A two-helix minibinder against a Bacillota glycosyltransferase-like domain

A phenylalanine on a surface loop gives this site its most distinctive feature, an aromatic ring beside helices that mix hydrophobic side chains with lysines and arginines. The target is a glycosyltransferase subfamily 4-like N-terminal domain-containing protein from Bacillota, and the binder has 63 residues. Every structure and binding outcome described here is computed rather than measured.

Target sequence: MRIGIDARPLISESPSGIGIYLLEILRNLERNENTTYILYTNEPIRNQDPVLTGFEKRVVHGKIGTFTICFGLDKALKADKIDEFWGTEHMLPLFAHGVKKVLTVHDLALLINPKWGSRKNAIMQNIFCRLSCKRADKIIAVSEATKKDVVSLLSIDANKITAILNGGVQRVYNSL

Starting binder: DFEDELEEKTNKFLKALNKAYDEGEAIVGDDEEGMAELAEALYRAAERFVEYIDEEIDEHEAQ

Backbone model:
Amino acid sequence: MRIGIDARPLISESPSGIGIYLLEILRNLERNENTTYILYTNEPIRNQDPVLTGFEKRVVHGKIGTFTICFGLDKALKADKIDEFWGTEHMLPLFAHGVKKVLTVHDLALLINPKWGSRKNAIMQNIFCRLSCKRADKIIAVSEATKKDVVSLLSIDANKITAILNGGVQRVYNSL
Amino acid sequence: DFEDELEEKTNKFLKALNKAYDEGEAIVGDDEEGMAELAEALYRAAERFVEYIDEEIDEHEAQ
Repeated sequence: MRIGIDARPLISESPSGIGIYLLEILRNLERNENTTYILYTNEPIRNQDPVLTGFEKRVVHGKIGTFTICFGLDKALKADKIDEFWGTEHMLPLFAHGVKKVLTVHDLALLINPKWGSRKNAIMQNIFCRLSCKRADKIIAVSEATKKDVVSLLSIDANKITAILNGGVQRVYNSL
Repeated sequence: DFEDELEEKTNKFLKALNKAYDEGEAIVGDDEEGMAELAEALYRAAERFVEYIDEEIDEHEAQ
């Protein structure tokens, strides 16, 4: 099985909370001959954690820019024969047919509260997060509060959302 | 080719979506209810675009 992972949180050398979460999952992945993991980004990964030397990396260049995960990955995923894609930062490849899509949703308050960024950026990101949630085969919420927000704020069916509490790194991995 | 056509359509759509946001915000201003309606309308346009592209992909693959 070949699994694609949105590794955009690792483009920065100093990772955010999502990047730290992703590194912990990568450290704990069960590595076997039947499963290949490919890290997808739209820019080279600058994080220098030694675990990253063990992963195949794919930088997908295109004219789409910011929304490359949503709109620019379909050709690369097909060429890489990806069976399942894990969206780690609220976005999924919307046009990747035949690929099982699993989405992790983190705290939505930062996406819906424009206090920290432009109102336009917040609204645009919420649009594509909601589309990604609708396209997901499975959604992993990092808390029950996040699950409630995905249902109420994004109008997503609760039955495709699993909430995973602290220490749920292996449960997220097993859900792939 | 077909994939180049999809990329061109996607770029045109994203440009149109950004323009629609800017024009709508200029009309609505600080009206929170109006901005919520704008955001929902933009979401629905994006949803229809994605459905359109899915249909194009399905038709292409059936040939």

In the starting model, the binder's first helix lays Leu14, Leu17 and Tyr21 across a patch that includes the target's Ile64, Phe71, Met124 and Phe128. Its second helix sets Tyr43 against the target's Ile127 and Leu131, and Val50, Ile53 and Ile57 against the loop phenylalanine, Phe95. Acidic binder residues pair with the target's Arg119, Lys120, Arg130 and Arg135. Below, all swaps are in the binder, as are residues numbered below 62; residues named from Gly62 upward are the target's. Each mutant is built on and compared with the best design so far, the current lead.

The first mutant combines D30E, M35L and E40D, and computed binding goes up. Leu35, in the second helix, rests on Arg119 as methionine did, while Glu30 in the connecting loop only grazes it. The shorter Asp40 gives up the salt bridge to Arg130, and Glu25 loses its bridge to Arg119. These contacts do not explain the gain, but all three swaps pass into the current lead.

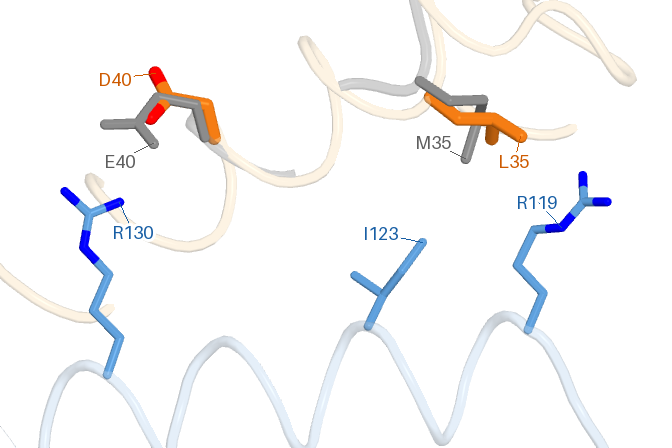
M35L and E40D near the target's Arg119, Ile123 and Arg130, with old side chains gray, new ones orange and target residues blue. Only one of the repeated predictions is pictured each time, with dashes for its possible hydrogen bonds; only those that persist from model to model count as bonds in the text.

With D22E and I57L, the predicted effect is strongly negative. In the current lead, Asp22 pairs with Lys120, and Ile57, late in the second helix, lies against Phe95 and His97. The mutant cannot be placed reliably on the target. Both swaps preserve chemical character, so reach or shape may matter at one of these positions.

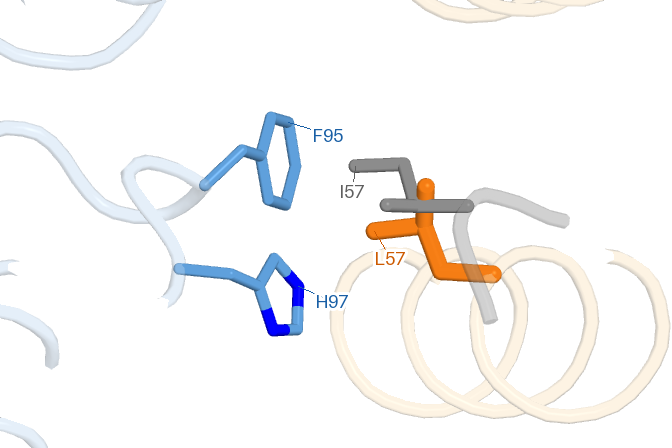
I57L beside the target's Phe95 and His97.

Y21Q, A39I and I57L together are expected to reduce affinity sharply. Again no dependable complex emerges. Glutamine removes the ring that covered Lys120, Ile123 and Met124, and isoleucine adds bulk where Ala39 met Ile123. I57L recurs, but never alone, so its share is unknown.

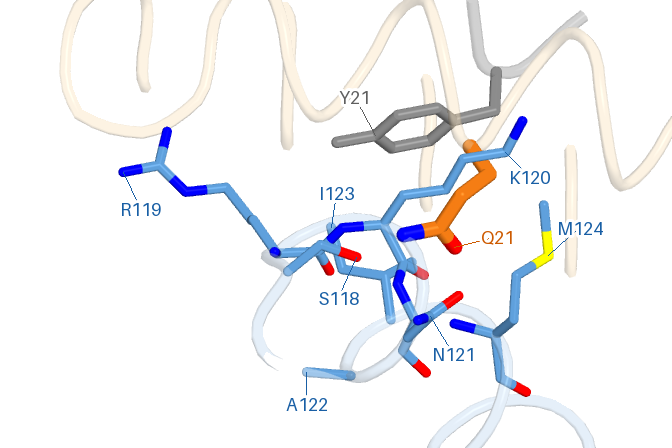
Y21Q near the target's Lys120, Ile123 and Met124, with the mutant laid onto the earlier design's pose.

The combination of N18Y, E30D and D40E is expected to enhance affinity. Asn18, in the first helix, hydrogen-bonded to Lys120; tyrosine instead spreads over Phe67, Lys120 and Met124, plausibly burying more nonpolar surface. The other swaps restore the starting residues, with Asp30 bridging to Arg119 and Glu40 to Arg130. Glu25 also regains its bridge, so packing and charge pairing may both contribute. This mutant becomes the current lead.

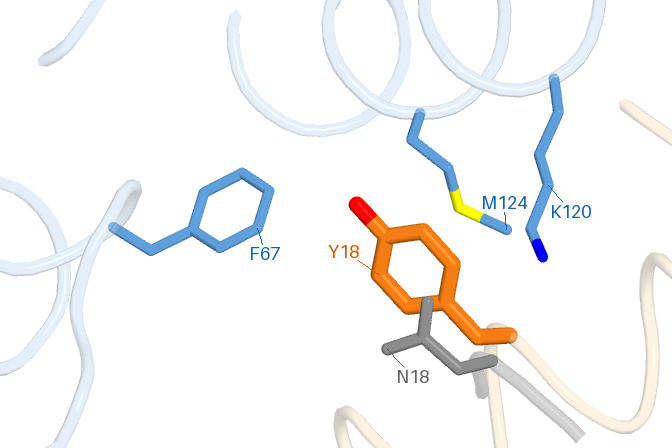
N18Y with the target's Phe67, Lys120 and Met124.

Computed binding goes down with G29D, E40S and Y43L. Ser40 cannot keep the salt bridge to Arg130, and Leu43 retains Ile127 and Arg130 but lets go of Leu131. Asp29 merely brushes Arg119, as glycine did. The weakened hold of the second helix is a likely cause.

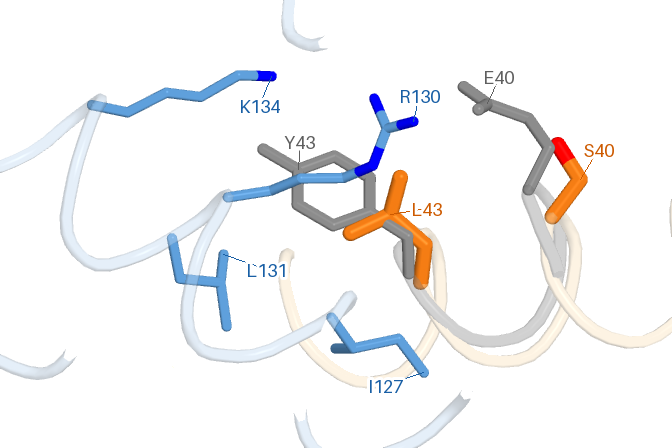
Y43L and E40S near the target's Ile127, Arg130, Leu131 and Lys134.

For N11D with D58A, the predicted effect is positive. Asn11, in the first helix, hardly reached Lys63 and Ile64, whereas Asp11 settles against Ile64. Leu14 also gains Ile64, and Val50 gains Phe71. Position 58 makes no lasting target contact before or after, although alanine generally favors a helix. Closer seating may explain the gain, and both swaps join the current lead.

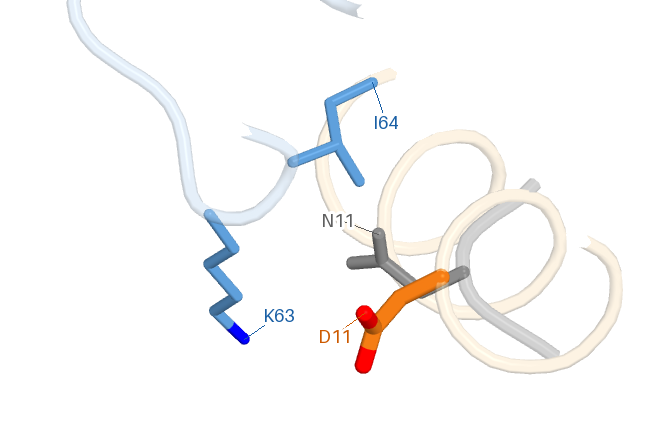
N11D beside the target's Lys63 and Ile64.

A mutant carrying E3L, T10R and L35M is expected to hurt binding. Leu3 still touches Lys75 but cannot pair with its charge, and Met35 contacts Arg119 as leucine did. Arg10 keeps threonine's contact with Phe71 and adds a hydrogen bond to its backbone, packing on Phe95 and a salt bridge to Asp74. However, Glu7 leaves Lys63 and Asp11 leaves Ile64, losses that may outweigh the new contacts.

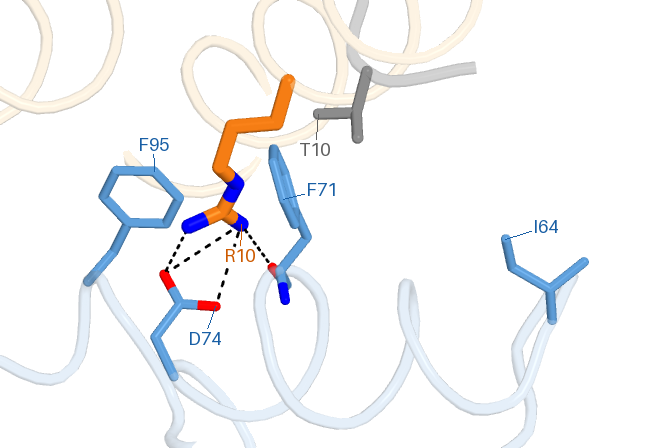
T10R among the target's Ile64, Phe71, Asp74 and Phe95.

E40W, Y43D and D54F send computed binding steeply down. Trp40 finds no stable partner. Asp43 takes over the bridge to Arg130 but abandons tyrosine's packing on Ile127 and Leu131. Phe54 leans on Arg135, whereas Asp54 paired with it, hydrogen-bonded to His97 and touched Phe95. The binder shifts, perhaps because polar and hydrophobic groups along its second helix no longer match the surface opposite.

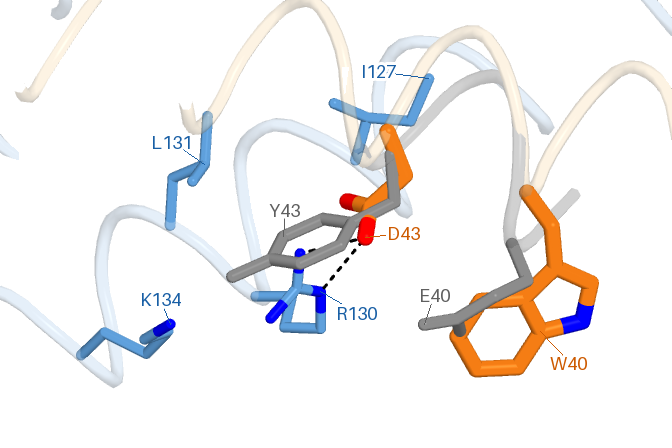
Y43D and E40W near the target's Ile127, Arg130, Leu131 and Lys134.

The predicted effect of Y18I, A39R and D54W is also severely negative, and the binder's placement becomes uncertain. The swaps remove the ring covering Phe67 and Met124, put a long cation near Ile123 and Ile127, and take away the acid paired with Arg135. Any of these could be responsible.

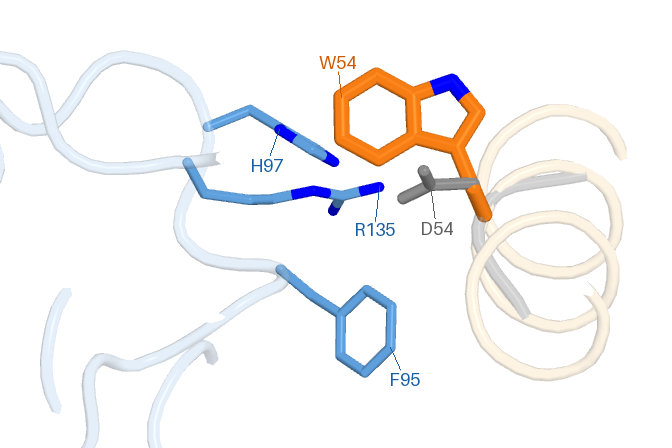
D54W near the target's Phe95, His97 and Arg135, with the mutant laid onto the earlier design's pose.

E7Q, E8M and Y43L are expected to reduce affinity. Glu7, early in the first helix, lay against Gly62 and Lys63 and hydrogen-bonded to the latter's backbone; Gln7 only skims Phe71 and Gly72. Met8 has no regular partner. Leu43 again misses Leu131, and the Glu40 bridge disappears. Both Y43L mutants thus suggest a benefit from tyrosine's reach, though neither isolates it.

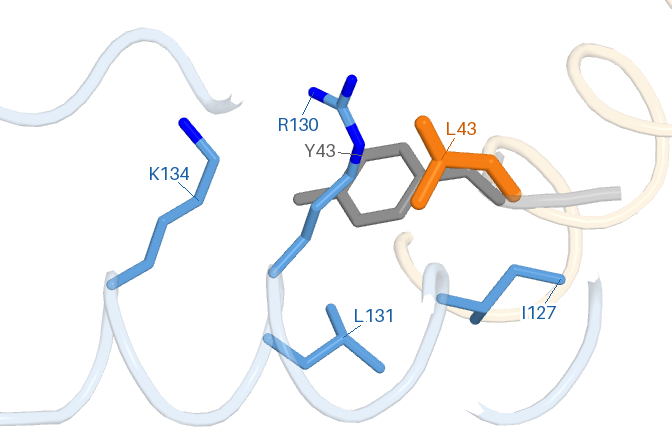
Y43L with the target's Ile127, Arg130, Leu131 and Lys134.

Introducing G29A, A39E and E61Q brings computed binding down. Ala29 stays marginal to Arg119, while Glu39 presses a charged side chain against the nonpolar Ile123. Gln61, near the end of the second helix, loses glutamate's salt bridge to Lys78. Phe49 and Val50 also leave Phe71, so both charge pairing and packing appear to suffer.

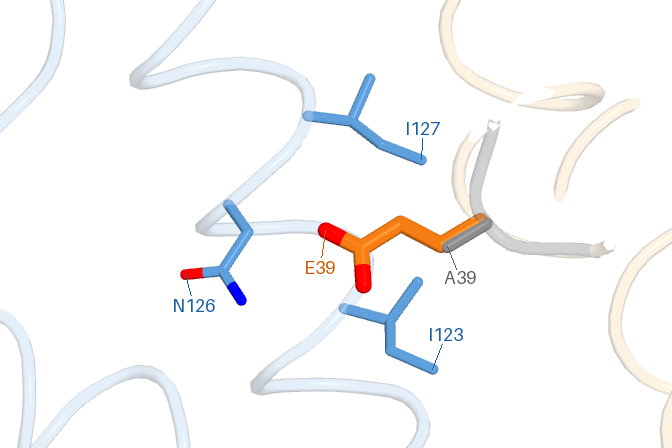
A39E near the target's Ile123, Asn126 and Ile127.

E3T, I53D and D54E are expected to hurt binding badly. Thr3 gives up the bridge to Lys75. Asp53 remains against Phe95, but a carboxylate is a poor replacement for isoleucine beside an aromatic ring. Glu54 keeps the Arg135 bridge yet loses His97 and Phe95, and Val50 moves from Phe95 to Leu94. Retaining the charge at position 54 does not rescue this combination.

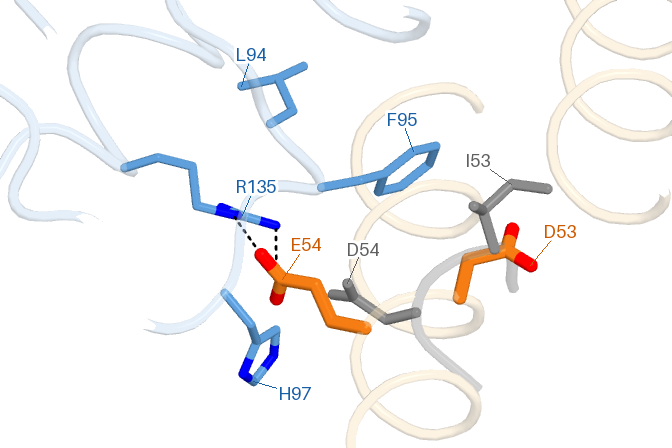
D54E and I53D near the target's Leu94, Phe95, His97 and Arg135.

With D11F, D30E and F49I, the predicted effect is negative. Phe11 contacts Ile64 as aspartate did, but Ile49, in the second helix, loses the ring's contact with Phe71. Both Glu30 and Glu25 lack their bridges to Arg119. D30E also appeared in the improved first mutant, so it cannot simply be blamed here.

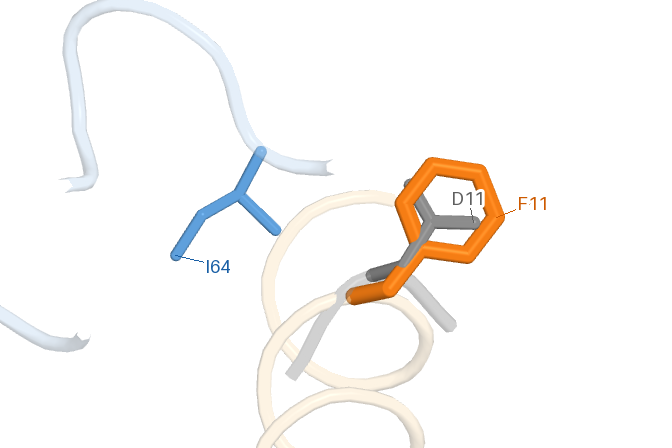
D11F against the target's Ile64.

Computed binding drops far with D30E, E40D and L42N. The acids at positions 30 and 40 lose Arg119 and Arg130, and the binder adopts another pose. Leu42 only grazed Met124 and Ile127, and Asn42 scarcely meets Ile123. Since the first mutant accommodated both acid swaps, suspicion falls on L42N, which might disturb packing between the binder's helices.

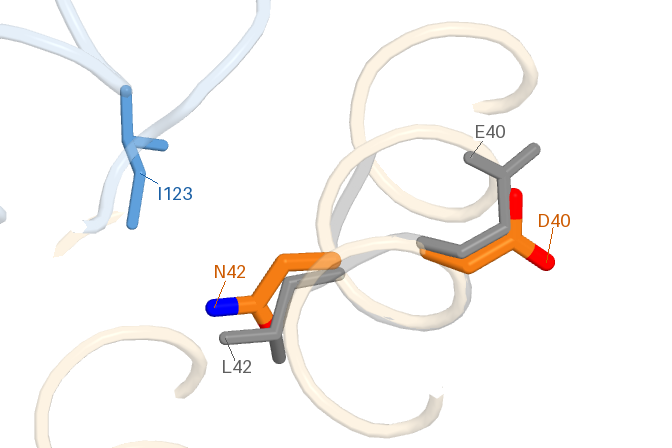
L42N and E40D with the target's Ile123, the old binder laid onto the new pose.

For E7F, V50E and A62E, the predicted effect is a large loss, with no trustworthy pose. Phenylalanine replaces the acid that bonded to the Lys63 backbone, and the binder's Ala62 had no lasting target contact to lose. Val50 sat against Phe71 and Phe95, so a charge in that hydrophobic setting is a plausible culprit.

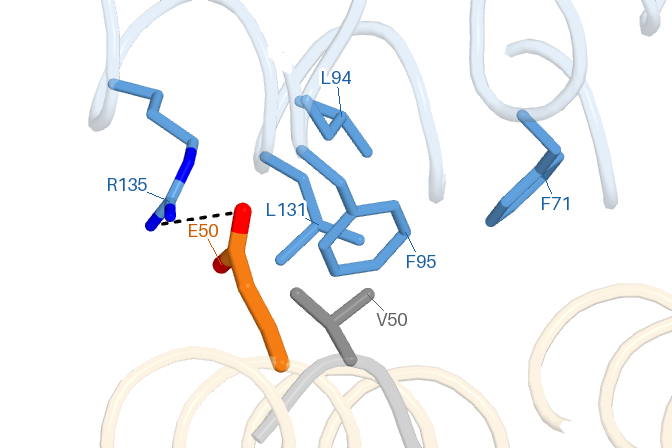
V50E among the target's Phe71, Leu94, Phe95, Leu131 and Arg135.

E25S, L42N and F49Y are expected to reduce affinity greatly. Ser25 loses the Arg119 bridge, Tyr49 fails to hold Phe71, and Asn42 makes only glancing contact with Ile127. Asp30 and Leu35 also release Arg119, and Leu17 releases Phe128. Such scattered losses fit the idea that Leu42 supports the fold, without proving it.

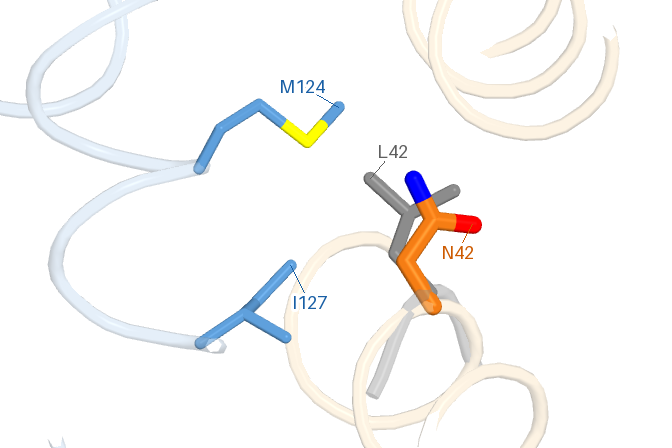
L42N near the target's Met124 and Ile127.

E8W, L14Y and R44Q leave computed binding essentially unchanged. Tyr14 keeps leucine's contacts with Ile64, Phe67 and Phe128 and adds Phe71. Trp8 does not engage the target, and Gln44 removes a positive charge close to Arg130. Asp11 pairs with Lys63 while Glu7 loses it. Gains and losses may cancel, and the current lead stands.

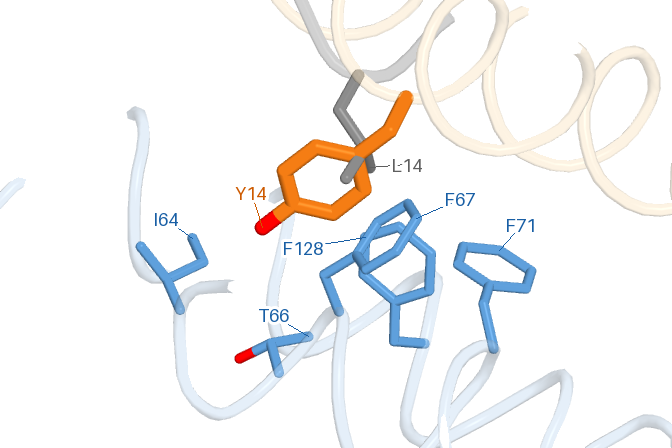
L14Y among the target's Ile64, Phe67, Phe71 and Phe128.

Pairing D22Y with D54S is expected to hurt binding. Tyr22 trades the salt bridge to Lys120 for packing and a hydrogen bond. Ser54 keeps only faint contact with Phe95, His97 and Arg135, and Phe49 and Val50 leave Phe71. Neutral side chains seem to serve less well than at least one of these aspartates.

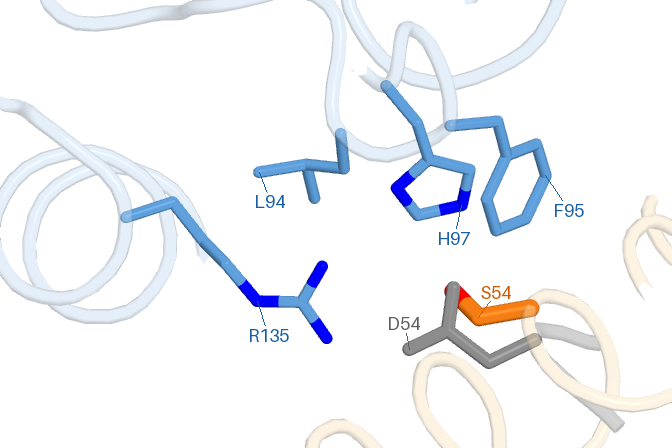
D54S near the target's Leu94, Phe95, His97 and Arg135.

The best design overall is the one reached with N11D and D58A, which also carries N18Y and M35L. Its modelled interface is confident, and its predicted binding is far better than that of the start.

Final binder: DFEDELEEKTDKFLKALYKAYDEGEAIVGDDEEGLAELAEALYRAAERFVEYIDEEIAEHEAQ

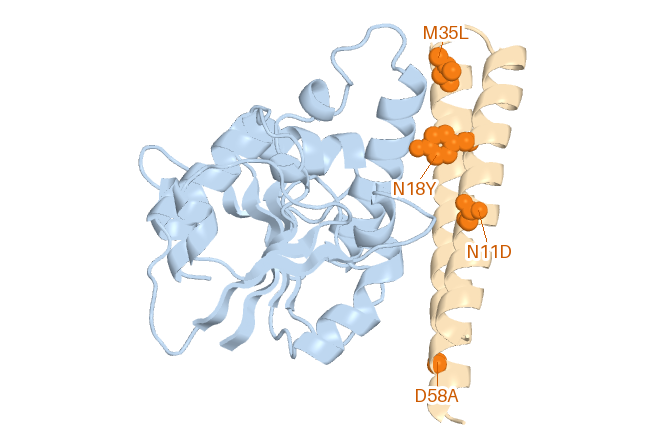
The whole final complex, with the target pale blue, the binder pale orange and side chains that differ from the start as orange spheres.

The predictions favor a hydrophobic center with an acidic rim, although every mutant combines swaps and preferences at single positions remain inferences. On the binder's first helix, Leu14, Leu17, Tyr18 and Tyr21 cover the target's surface around Phe67, Met124 and Phe128, and position 14 appears to accept tyrosine too. On the second, the models favor tyrosine at 43 to span Ile127 and Leu131, phenylalanine at 49 for Phe71, and aliphatic side chains at 50, 53 and 57 around Phe95.

At the rim, the favored binder places Glu3 by Lys75, Glu7 by Lys63, Asp11 by Ile64, Asp22 by Lys120, Glu25 and Asp30 by Arg119, Glu40 by Arg130 and Glu61 by Lys78. Asp54 serves Arg135, His97 and Phe95 at once, and every mutant replacing it fares worse. The predictions argue against charges at 39, 43, 50 or 53, a polar residue at 42, and giving up rim salt bridges for bulkier neutral side chains.